Computed Substitutions in an Antibody Fv against a Stress-Response A/B Barrel Domain-Containing Protein

The target was a stress-response A/B barrel domain-containing protein from an unclassified member of the Acidobacteriota.

Target sequence: MIRHIVLFNLKPDLEAADRDWLFGQIQGLGKIASARRLAINRLLDPREGWYKERISAEYGWALTMEFDDEDGLYAYQKDPQHVTVAAEIRKRVTNIKVVDFVNVTTFAG

Starting Fv, heavy (H:) and light (L:) chains: VH: EVQLVESGGGLVQPGGSLRLSCAASGFTISEYNTHWVRQAPGKGLEWVAYIHVNLRFNDYADSVKGRFTISADTSKNTAYLQMNSLRAEDTAVYYCSRFDWIVETKKLEVYWGQGTLVTVSS VL: DIQMTQSPSSLSASVGDRVTITCRASQAINFLLAWYQQKPGKAPKLLIYAADDLESGVPSRFSGSGSGTDFTLTISSLQPEDFATYYCQSYGFRGTFGQGTKVEIK

Modelled complex:
């Protein structure tokens, strides 16, 4: 299993209608056959100040996806829908970072 | 089972105010977009507003922006639509709705409440 | 805001006719389009999602097509119970509806 993580910050002047359109386009990436999971995550604002001091706040958002293997990841990356949506994401963010993890072991519970 | 139950509709004069409630059960309201959709007598469906508590997003149709405020109380699992400066054209049945694309199943899940009637007349 | 332009606003047809309703979005919505049927006094019923996917329990005479901005609902052989108003909806995070098409059975 490949865990695909896209960390990003939205442009501060992004209008709500354009943001909502973009998030709809991101949701649409989940129709691509190799996508097993897709989630949009907002950066936690920790309740505890001591914890807030210990963690990074560089990125306000994360897109997280799962694929069975690298073949699924590359099929997704080459999909014309993904190519189009990725370009639209890049127009609307100030910074972006992509990290891919291979799941080695899952611990029960 | 998923249920949405609207309440708070009624007769109000132009310029008046009214607060609608949407009590949700069978799901946690903060995890989904909750929408208000209205339908004036003999007219089509008009999307009004949405809220997503966990994402901290909400917005409104241009026809109600500045007059209506959507909110939620997660402890009561309930969404609200505060309607101010009401006009005759706001007369409609107001539905609470959830329509969400589910990536894991590749399906759209759609739920509607029964609707609550708002009448704005002098 | 995304605007959804639906046509025609109304039509009359006989039982057995093929009926076609179109919907145009003001900007690309890919496949994020649903079709609903609404009868008087009832909440809308989902027919088609993802532009062309048939909802469970909906008769196979209903079909959807299109992508991007231009979409079509087709009823291949109109039945008496298909007298209703039909709506398209963009559901990509917001929920903008078309103006509706009233289908009247002659």
């Amino acid at each position: 299993m490949i865990r695909h993580i896209v960390l990003f910050n939205l442009k501060p002047d992004l209008e709500a209608a354009d943001r909502d359109w973009l998030f709809g386009q991101i949701q649409g990436l989940g129709k691509i056959a190799s996508a097993r999971r897709l989630a949009i995550n907002r950066l936690l604002d920790p309740r505890e100040g001591w914890y807030k001091e210990r963690i990074s706040a560089e990125y306000g958002w994360a897109l997280t996806m799962e694929f069975d293997d690298e073949d699924g990841l590359y099929a997704y990356q080459k999909d014309p829908q993904h190519v189009t949506v990725a370009a639209e994401i890049r127009k609307r963010v100030t910074n972006i970072k992509v990290v891919d993890f291979v799941n080695v072991t899952t611990f029960a519970g | 089972e998923v249920q949405l139950v609207e309440s708070g509709g009624g007769l109000v004069q132009p310029g008046g105010s009214l607060r609608l409630s949407c009590a949700a059960s069978g799901f946690t309201i903060s995890e989904y977009n909750t929408h208000w959709v209205r339908q004036a007598p003999g007219k089509g469906l008009e999307w009004v507003a949405y809220i997503h508590v966990n994402l901290r997003f909400n917005d409104y149709a241009d026809s109600v922006k500045g007059r209506f405020t959507i909110s939620a109380d997660t402890s009561k699992n309930t969404a609200y639509l505060q309607m101010n400066s009401l006009r005759a054209e706001d007369t409609a049945v107001y539905y609470c709705s959830r329509f969400d694309w589910i990536v894991e199943t590749k399906k759209l899940e759609v739920y509607w409440g029964q609707g609550t009637l708002v009448t704005v007349s002098s | 805001d995304i605007q959804m332009t639906q046509s025609p606003s109304s039509l009359s047809a006989s039982v057995g006719d093929r009926v076609t309703i179109t919907c145009r979005a003001s900007q690309a919505i890919n496949f994020l389009l649903a079709w609903y049927q609404q009868k008087p006094g009832k909440a809308p019923k989902l027919l088609i999602y993802a532009a062309d996917d048939l909802e469970s329990g909906v008769p196979s005479r209903f079909s959807g097509s299109g992508s991007g901005t231009d979409f079509t609902l087709t009823i291949s052989s109109l039945q008496p119970e298909d007298f209703a108003t039909y709506y398209c909806q963009s559901y990509g995070f917001r929920g903008t509806f078309g103006q509706g098409t009233k289908v009247e059975i002659k």

The structures and the effects on binding described here are all estimates from computational models; none was measured. Residues are numbered sequentially along each chain.

1. The first round combined three substitutions, H:Y50K and H:F57L in CDR-H2 and L:R94K in CDR-L3. H:Y50 hydrogen-bonded to target R19 and D20, H:F57 packed on target R19, F23 and W61, and L:R94 formed a salt bridge with target D20. With all three present, the binder's hold on the target was predicted to loosen greatly, and the starting design remained the baseline. The variant's placement was too uncertain to read new contacts, and the three effects cannot be separated.

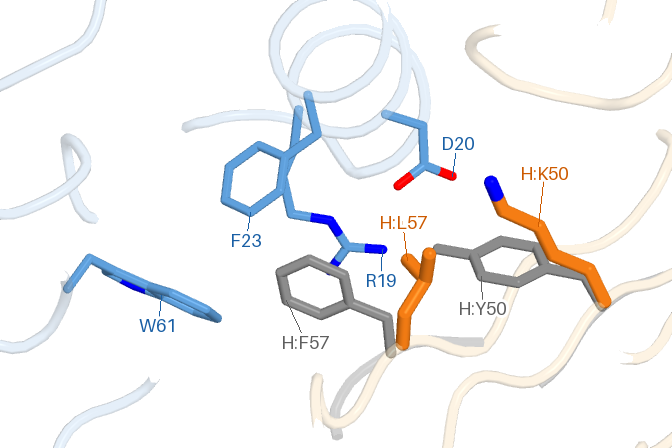
H:Y50K and H:F57L laid onto the earlier design's pose, with the old side chains gray, the new ones orange and target R19, D20, F23 and W61 blue. Dashes in these pictures mark polar contacts in a single prediction; the text counts only contacts that most of the models share.

2. The second round joined H:N54Q (CDR-H2), H:K106M (CDR-H3) and L:A28V (CDR-L1). The backbones of H:N54 and L:A28 hydrogen-bonded to target R42 and W21 respectively, while the side chain of H:K106 hydrogen-bonded to the backbone of target G30 and A35. Compared with the baseline, the trio produced much looser predicted binding and was dropped. No dependable pose emerged. Methionine cannot replace lysine's charged hydrogen-bonding group, which may have contributed, but the round did not isolate it.

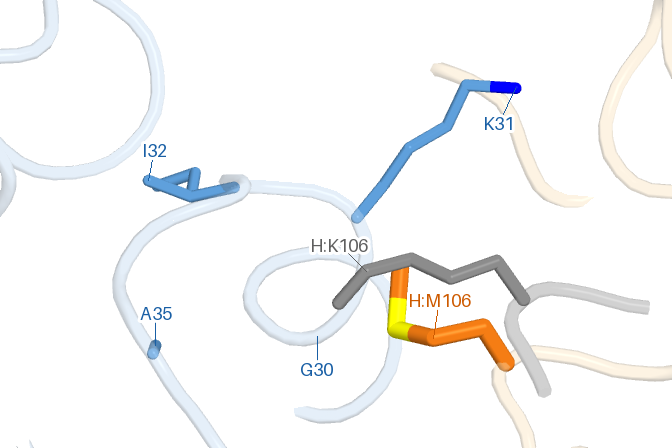
H:K106M beside target G30, K31, I32 and A35.

3. L:R94G removed a CDR-L3 side chain that packed on target A17 and D20 and formed a salt bridge with D20. After this substitution, the binder likely bound far more loosely, so the baseline stood. The model gave no trustworthy arrangement of the variant. Glycine has no side chain with which to replace the arginine's charge or packing, a probable reason for the loss.

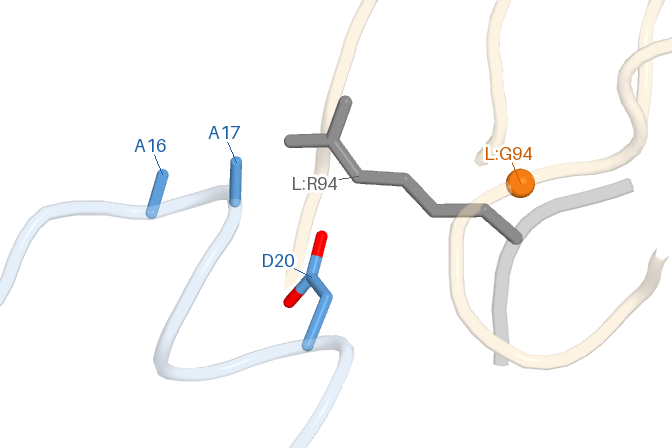
L:R94G laid onto the earlier design's pose, with target A16, A17 and D20.

4. H:K106L tested CDR-H3 position 106 alone, where the lysine side chain hydrogen-bonded to the backbone of target G30 and A35. The variant was flagged as probably much looser than the baseline, which was retained. Its pose was unreliable. Leucine keeps some bulk but has no polar group to satisfy the target backbone, and that probably mattered.

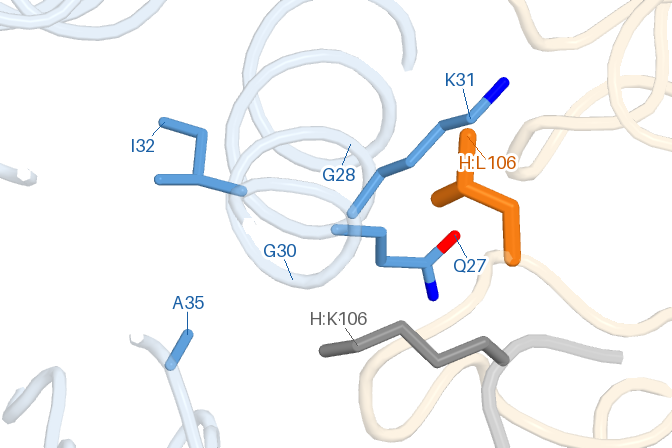
H:K106L laid onto the earlier design's pose, with target Q27, G28, G30, K31, I32 and A35.

5. L:L32K placed a charged side chain in CDR-L1 where leucine had packed on target G24 and G28. With lysine present, the binder's hold was predicted to loosen greatly, and the baseline did not change. The new contacts could not be resolved. A likely explanation is that a positive charge is poorly suited to a site previously filled by an apolar side chain.

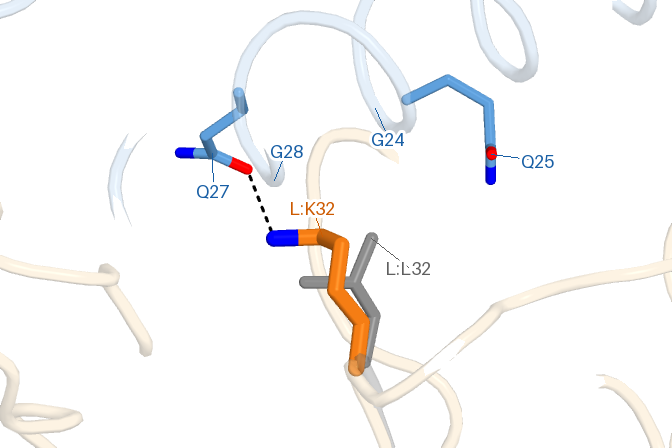
L:L32K beside target G24, Q25, Q27 and G28.

6. L:F31Q, also in CDR-L1, replaced an aromatic residue that packed on target G28, K31 and Q81. Compared with the baseline, it produced equivalent predicted binding and was not carried forward. Glutamine still packed on target K31 but lost the other two contacts. The site appeared to tolerate a polar side chain, although the reduced contact does not itself explain the even result.

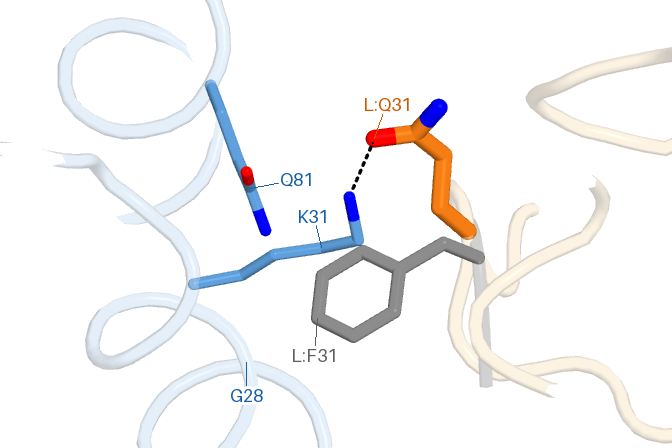
L:F31Q beside target G28, K31 and Q81.

7. H:Y50L returned to CDR-H2, where tyrosine hydrogen-bonded to target R19 and D20 and packed on D20. After the substitution, the binder likely bound far more loosely, and the baseline was kept. No clear pose was available for leucine. Its lack of both the aromatic ring and the hydroxyl offers a plausible reason.

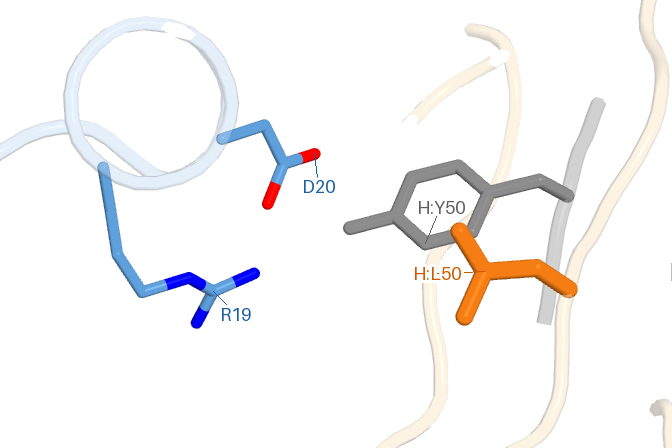
H:Y50L beside target R19 and D20.

8. H:R56D reversed the charge of a CDR-H2 residue that packed on target R42 despite the like charge between them. The variant was flagged as probably looser than the baseline, which stayed in place. Aspartate made only marginal contact with target R42. Its opposite charge should have been favorable, but the shorter side chain probably gave up too much packing.

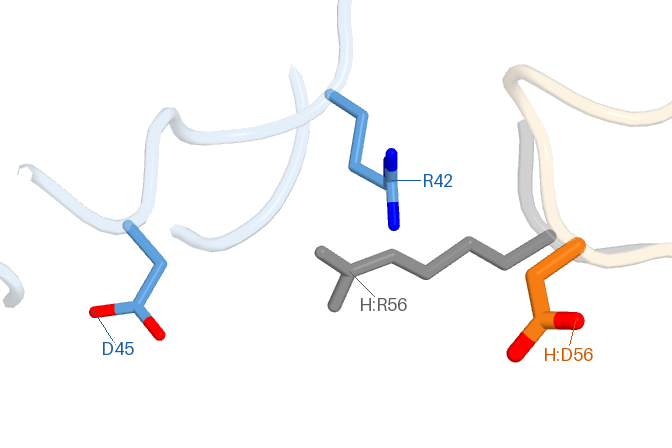
H:R56D beside target R42 and D45.

9. H:K106R kept a positive charge at the CDR-H3 position whose lysine hydrogen-bonded to the backbone of target G30 and A35. With arginine present, the binder's hold was predicted to loosen, though not drastically, and the baseline was retained. The arginine side chain hydrogen-bonded to the backbone of target G30, K31, I32, A33 and A35 and packed on A33. It also lay near the like charge of target R36, a possible cost that outweighed the added contacts.

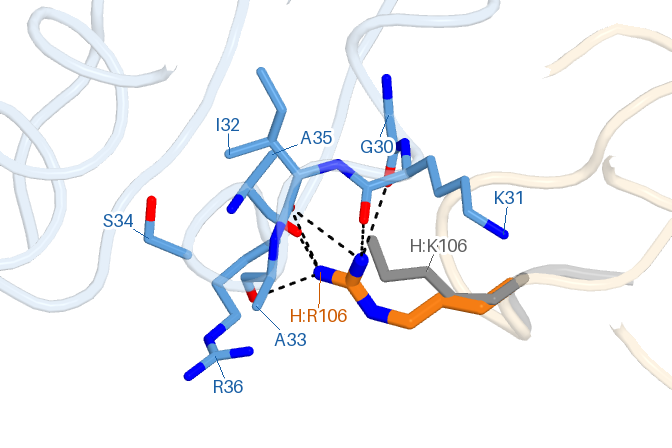
H:K106R beside target G30, K31, I32, A33, S34, A35 and R36.

10. L:F93T changed a CDR-L3 phenylalanine that packed on target D20 and F23. Compared with the baseline, threonine produced much looser predicted binding and was rejected. Its contacts could not be assigned with confidence. Threonine is smaller and not aromatic, so it probably could not replace the packing against target F23.

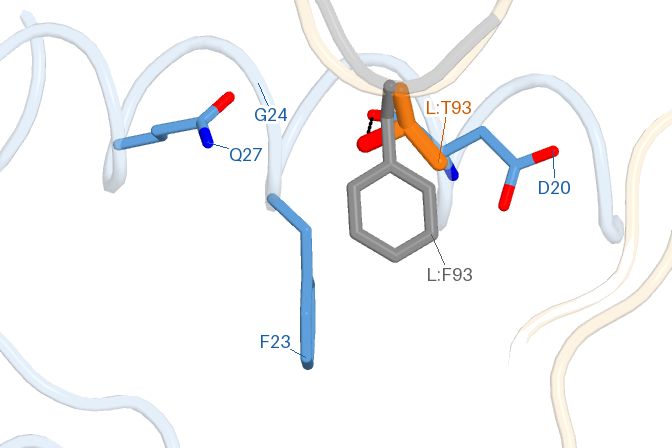
L:F93T beside target D20, F23, G24 and Q27.

11. H:K106N put a shorter, uncharged polar residue at the same CDR-H3 lysine, which held the backbone of target G30 and A35. After the substitution, the binder likely bound far more loosely, leaving the baseline as it was. The predicted pose was again unclear. Asparagine can hydrogen-bond, but it probably could not reach as lysine did.

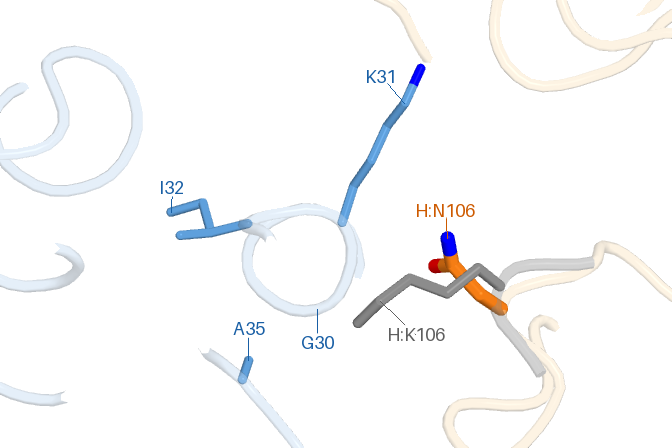
H:K106N laid onto the earlier design's pose, with target G30, K31, I32 and A35.

12. L:I29L exchanged one apolar CDR-L1 residue for another at a position that made only slight contact with target Q25. The variant was flagged as probably indistinguishable from the baseline, and it was not adopted. Leucine's contact was equally slight. Elsewhere, H:K106 gained packing on target A33 and L:L32 on Q25, while L:I2 lost packing on W21. The similar size and character of the two residues fit the neutral prediction.

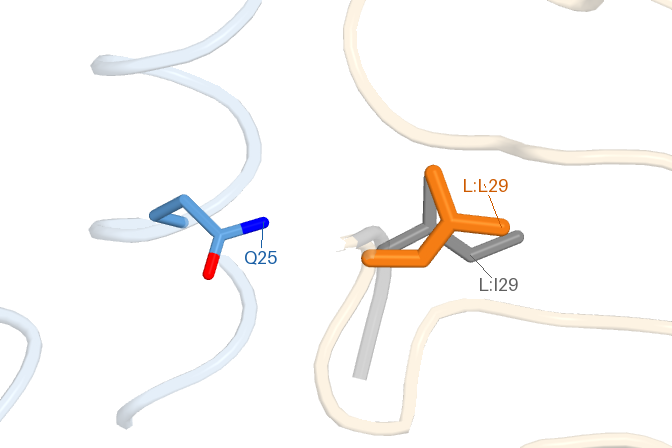
L:I29L beside target Q25.

13. H:W101F substituted a smaller aromatic residue in CDR-H3, where tryptophan packed on target Q27 and K31. With phenylalanine present, the binder's hold was predicted to tighten, and H:W101F was carried into the new baseline. Phenylalanine packed on target G30 and K31. H:K106 gained packing on target K31 and A33, while L:L32 exchanged packing on G24 for Q25. The smaller ring may have allowed a better fit between the neighboring side chains and the target.

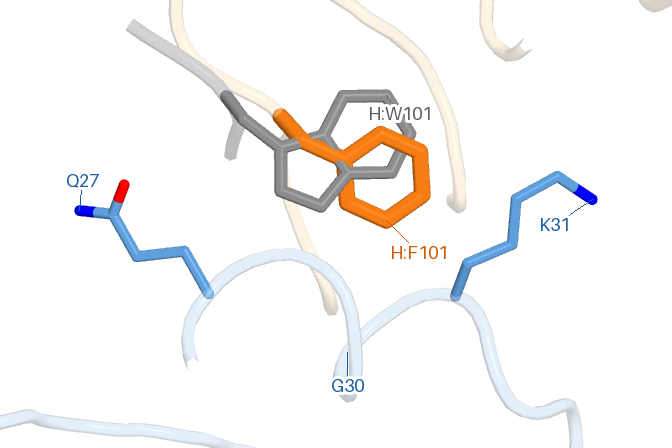
H:W101F beside target Q27, G30 and K31.

14. The next round combined H:N54S (CDR-H2), L:N30T (CDR-L1) and L:D53T (CDR-L2). In the baseline, the H:N54 backbone hydrogen-bonded to target R42, L:N30 hydrogen-bonded to Q25, and L:D53 formed a salt bridge with K31. Compared with that baseline, the trio produced looser predicted binding and was set aside. Serine kept the backbone bond, but both threonines made only slight contacts. L:D52 gained a salt bridge with target K31, and L:L32 gained packing on G24. The lost polar contacts may explain the decline, though no single substitution can be blamed.

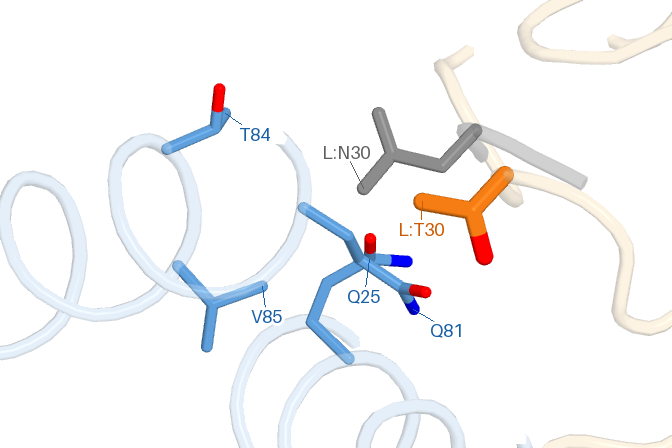
L:N30T beside target Q25, Q81, T84 and V85.

15. This round joined H:D100H and H:F101W in CDR-H3 with L:G92D in CDR-L3. H:D100 had no steady target contact, H:F101 packed on target G30 and K31, and L:G92 only grazed D20 and G24. After the three substitutions, the binder likely bound far more loosely, and the baseline, with H:F101, remained. The restored tryptophan packed on target Q27 and K31, while H:H100 made no steady contact. L:Y91 gained a backbone hydrogen bond to target Q27 and L:L32 packed on G24, but H:K106 lost packing on K31 and L:F93 on Q27. L:D92 lightly touched target D20, so like charge may have contributed; the round leaves the causes unseparated.

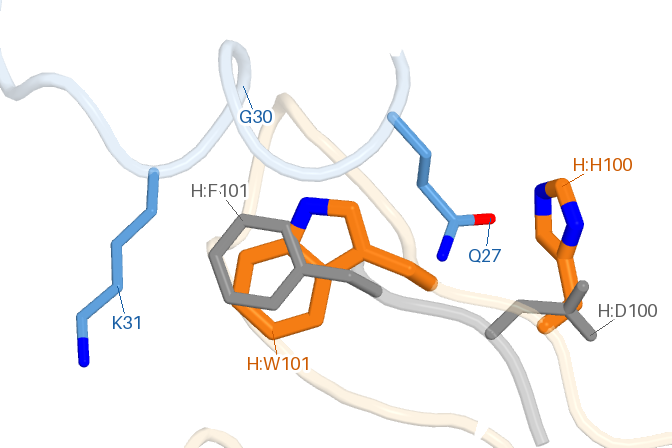
H:D100H and H:F101W beside target Q27, G30 and K31.

16. H:Y50R tested a long, positively charged side chain in place of the CDR-H2 tyrosine that hydrogen-bonded to target R19 and D20. The variant was flagged as probably much looser than the baseline, which was kept. Its pose could not be relied upon. Like leucine, arginine lacks tyrosine's ring and hydroxyl, and its possible attraction to target D20 evidently did not compensate in the prediction.

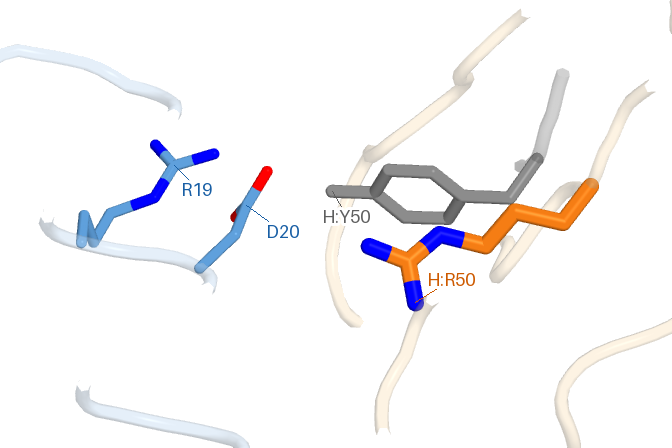
H:Y50R beside target R19 and D20.

17. This round combined H:L55I (CDR-H2) with L:A28L and L:F31H (CDR-L1). H:L55 packed on target W61, the L:A28 backbone hydrogen-bonded to W21, and L:F31 packed on G28, K31 and Q81. With all three present, the binder's hold was predicted to tighten, and they joined H:W101F in the new baseline. Isoleucine and leucine preserved the contacts of the residues they replaced. The histidine side chain hydrogen-bonded to the backbone of target G28 and to Q81, while still packing on G28 and K31. L:L32 gained packing on target G28, and H:K106 lost packing on K31. Histidine's combination of ring and polarity may have helped, but its share of the gain was not isolated.

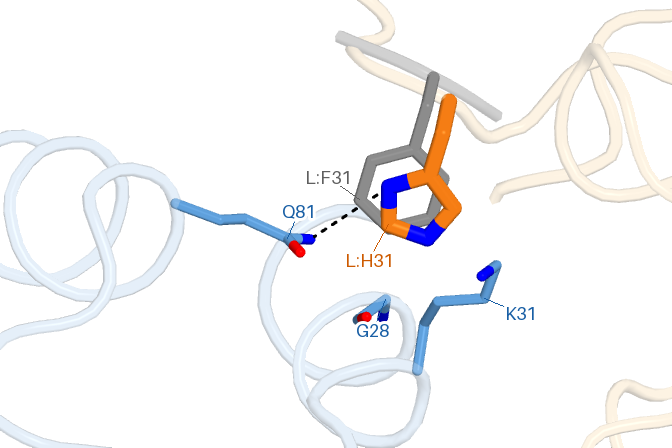
L:F31H beside target G28, K31 and Q81.

18. L:Q27W introduced a large aromatic residue in CDR-L1, where glutamine packed on target W21. Compared with the baseline, it produced equivalent predicted binding and was not carried forward. Tryptophan packed on the same target residue, so its extra aromatic surface apparently brought no clear advantage.

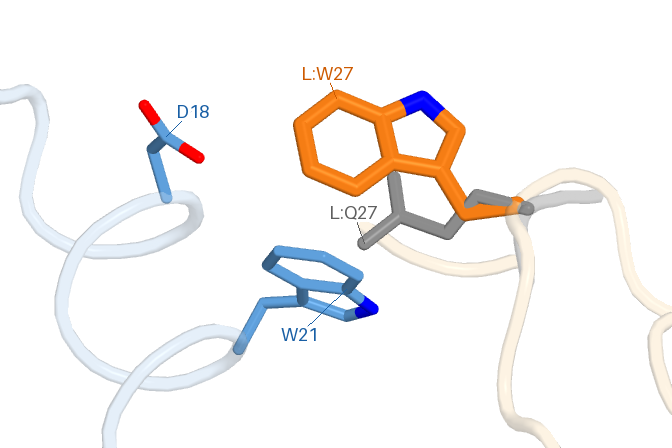
L:Q27W beside target D18 and W21.

The overall best design was therefore the baseline from round 17, carrying H:L55I, H:W101F, L:A28L and L:F31H. It was predicted to bind far more tightly than the starting design, with moderate confidence in its modelled interface.

Final Fv, heavy and light chains: VH: EVQLVESGGGLVQPGGSLRLSCAASGFTISEYNTHWVRQAPGKGLEWVAYIHVNIRFNDYADSVKGRFTISADTSKNTAYLQMNSLRAEDTAVYYCSRFDFIVETKKLEVYWGQGTLVTVSS VL: DIQMTQSPSSLSASVGDRVTITCRASQLINHLLAWYQQKPGKAPKLLIYAADDLESGVPSRFSGSGSGTDFTLTISSLQPEDFATYYCQSYGFRGTFGQGTKVEIK

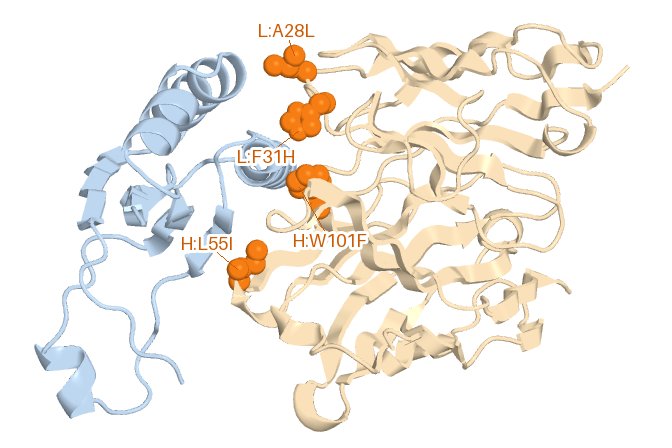
The whole final complex, with the target pale blue, the binder pale orange and the side chains that differ from the start shown as orange spheres.

Taken together, the predictions favor a binder that meets this target with well-placed aromatic residues and a few specific polar anchors. H:Y50 should stay tyrosine beside target R19 and D20, since leucine and arginine each failed alone. H:K106 should stay lysine against the backbone of target G30 and A35: leucine and asparagine were much worse, and arginine was worse despite more contacts. L:R94 is favored for its charge and packing at target D20, and glycine should be avoided there. L:F93 calls for aromatic bulk near target F23 rather than threonine, and L:L32 for an apolar side chain rather than lysine. At H:101, phenylalanine was preferred to tryptophan. H:R56 is better kept than changed to aspartate, even beside target R42.

Other positions were more permissive or remain unresolved. L:I29 accepted leucine, L:Q27 accepted tryptophan, and L:31 accepted glutamine; histidine at L:31 is promising but was tested only alongside H:L55I and L:A28L. The roles of H:N54, H:F57, L:N30 and L:D53 are also uncertain, because they were changed only in groups. The predictions therefore favor keeping those residues until each has been tested alone.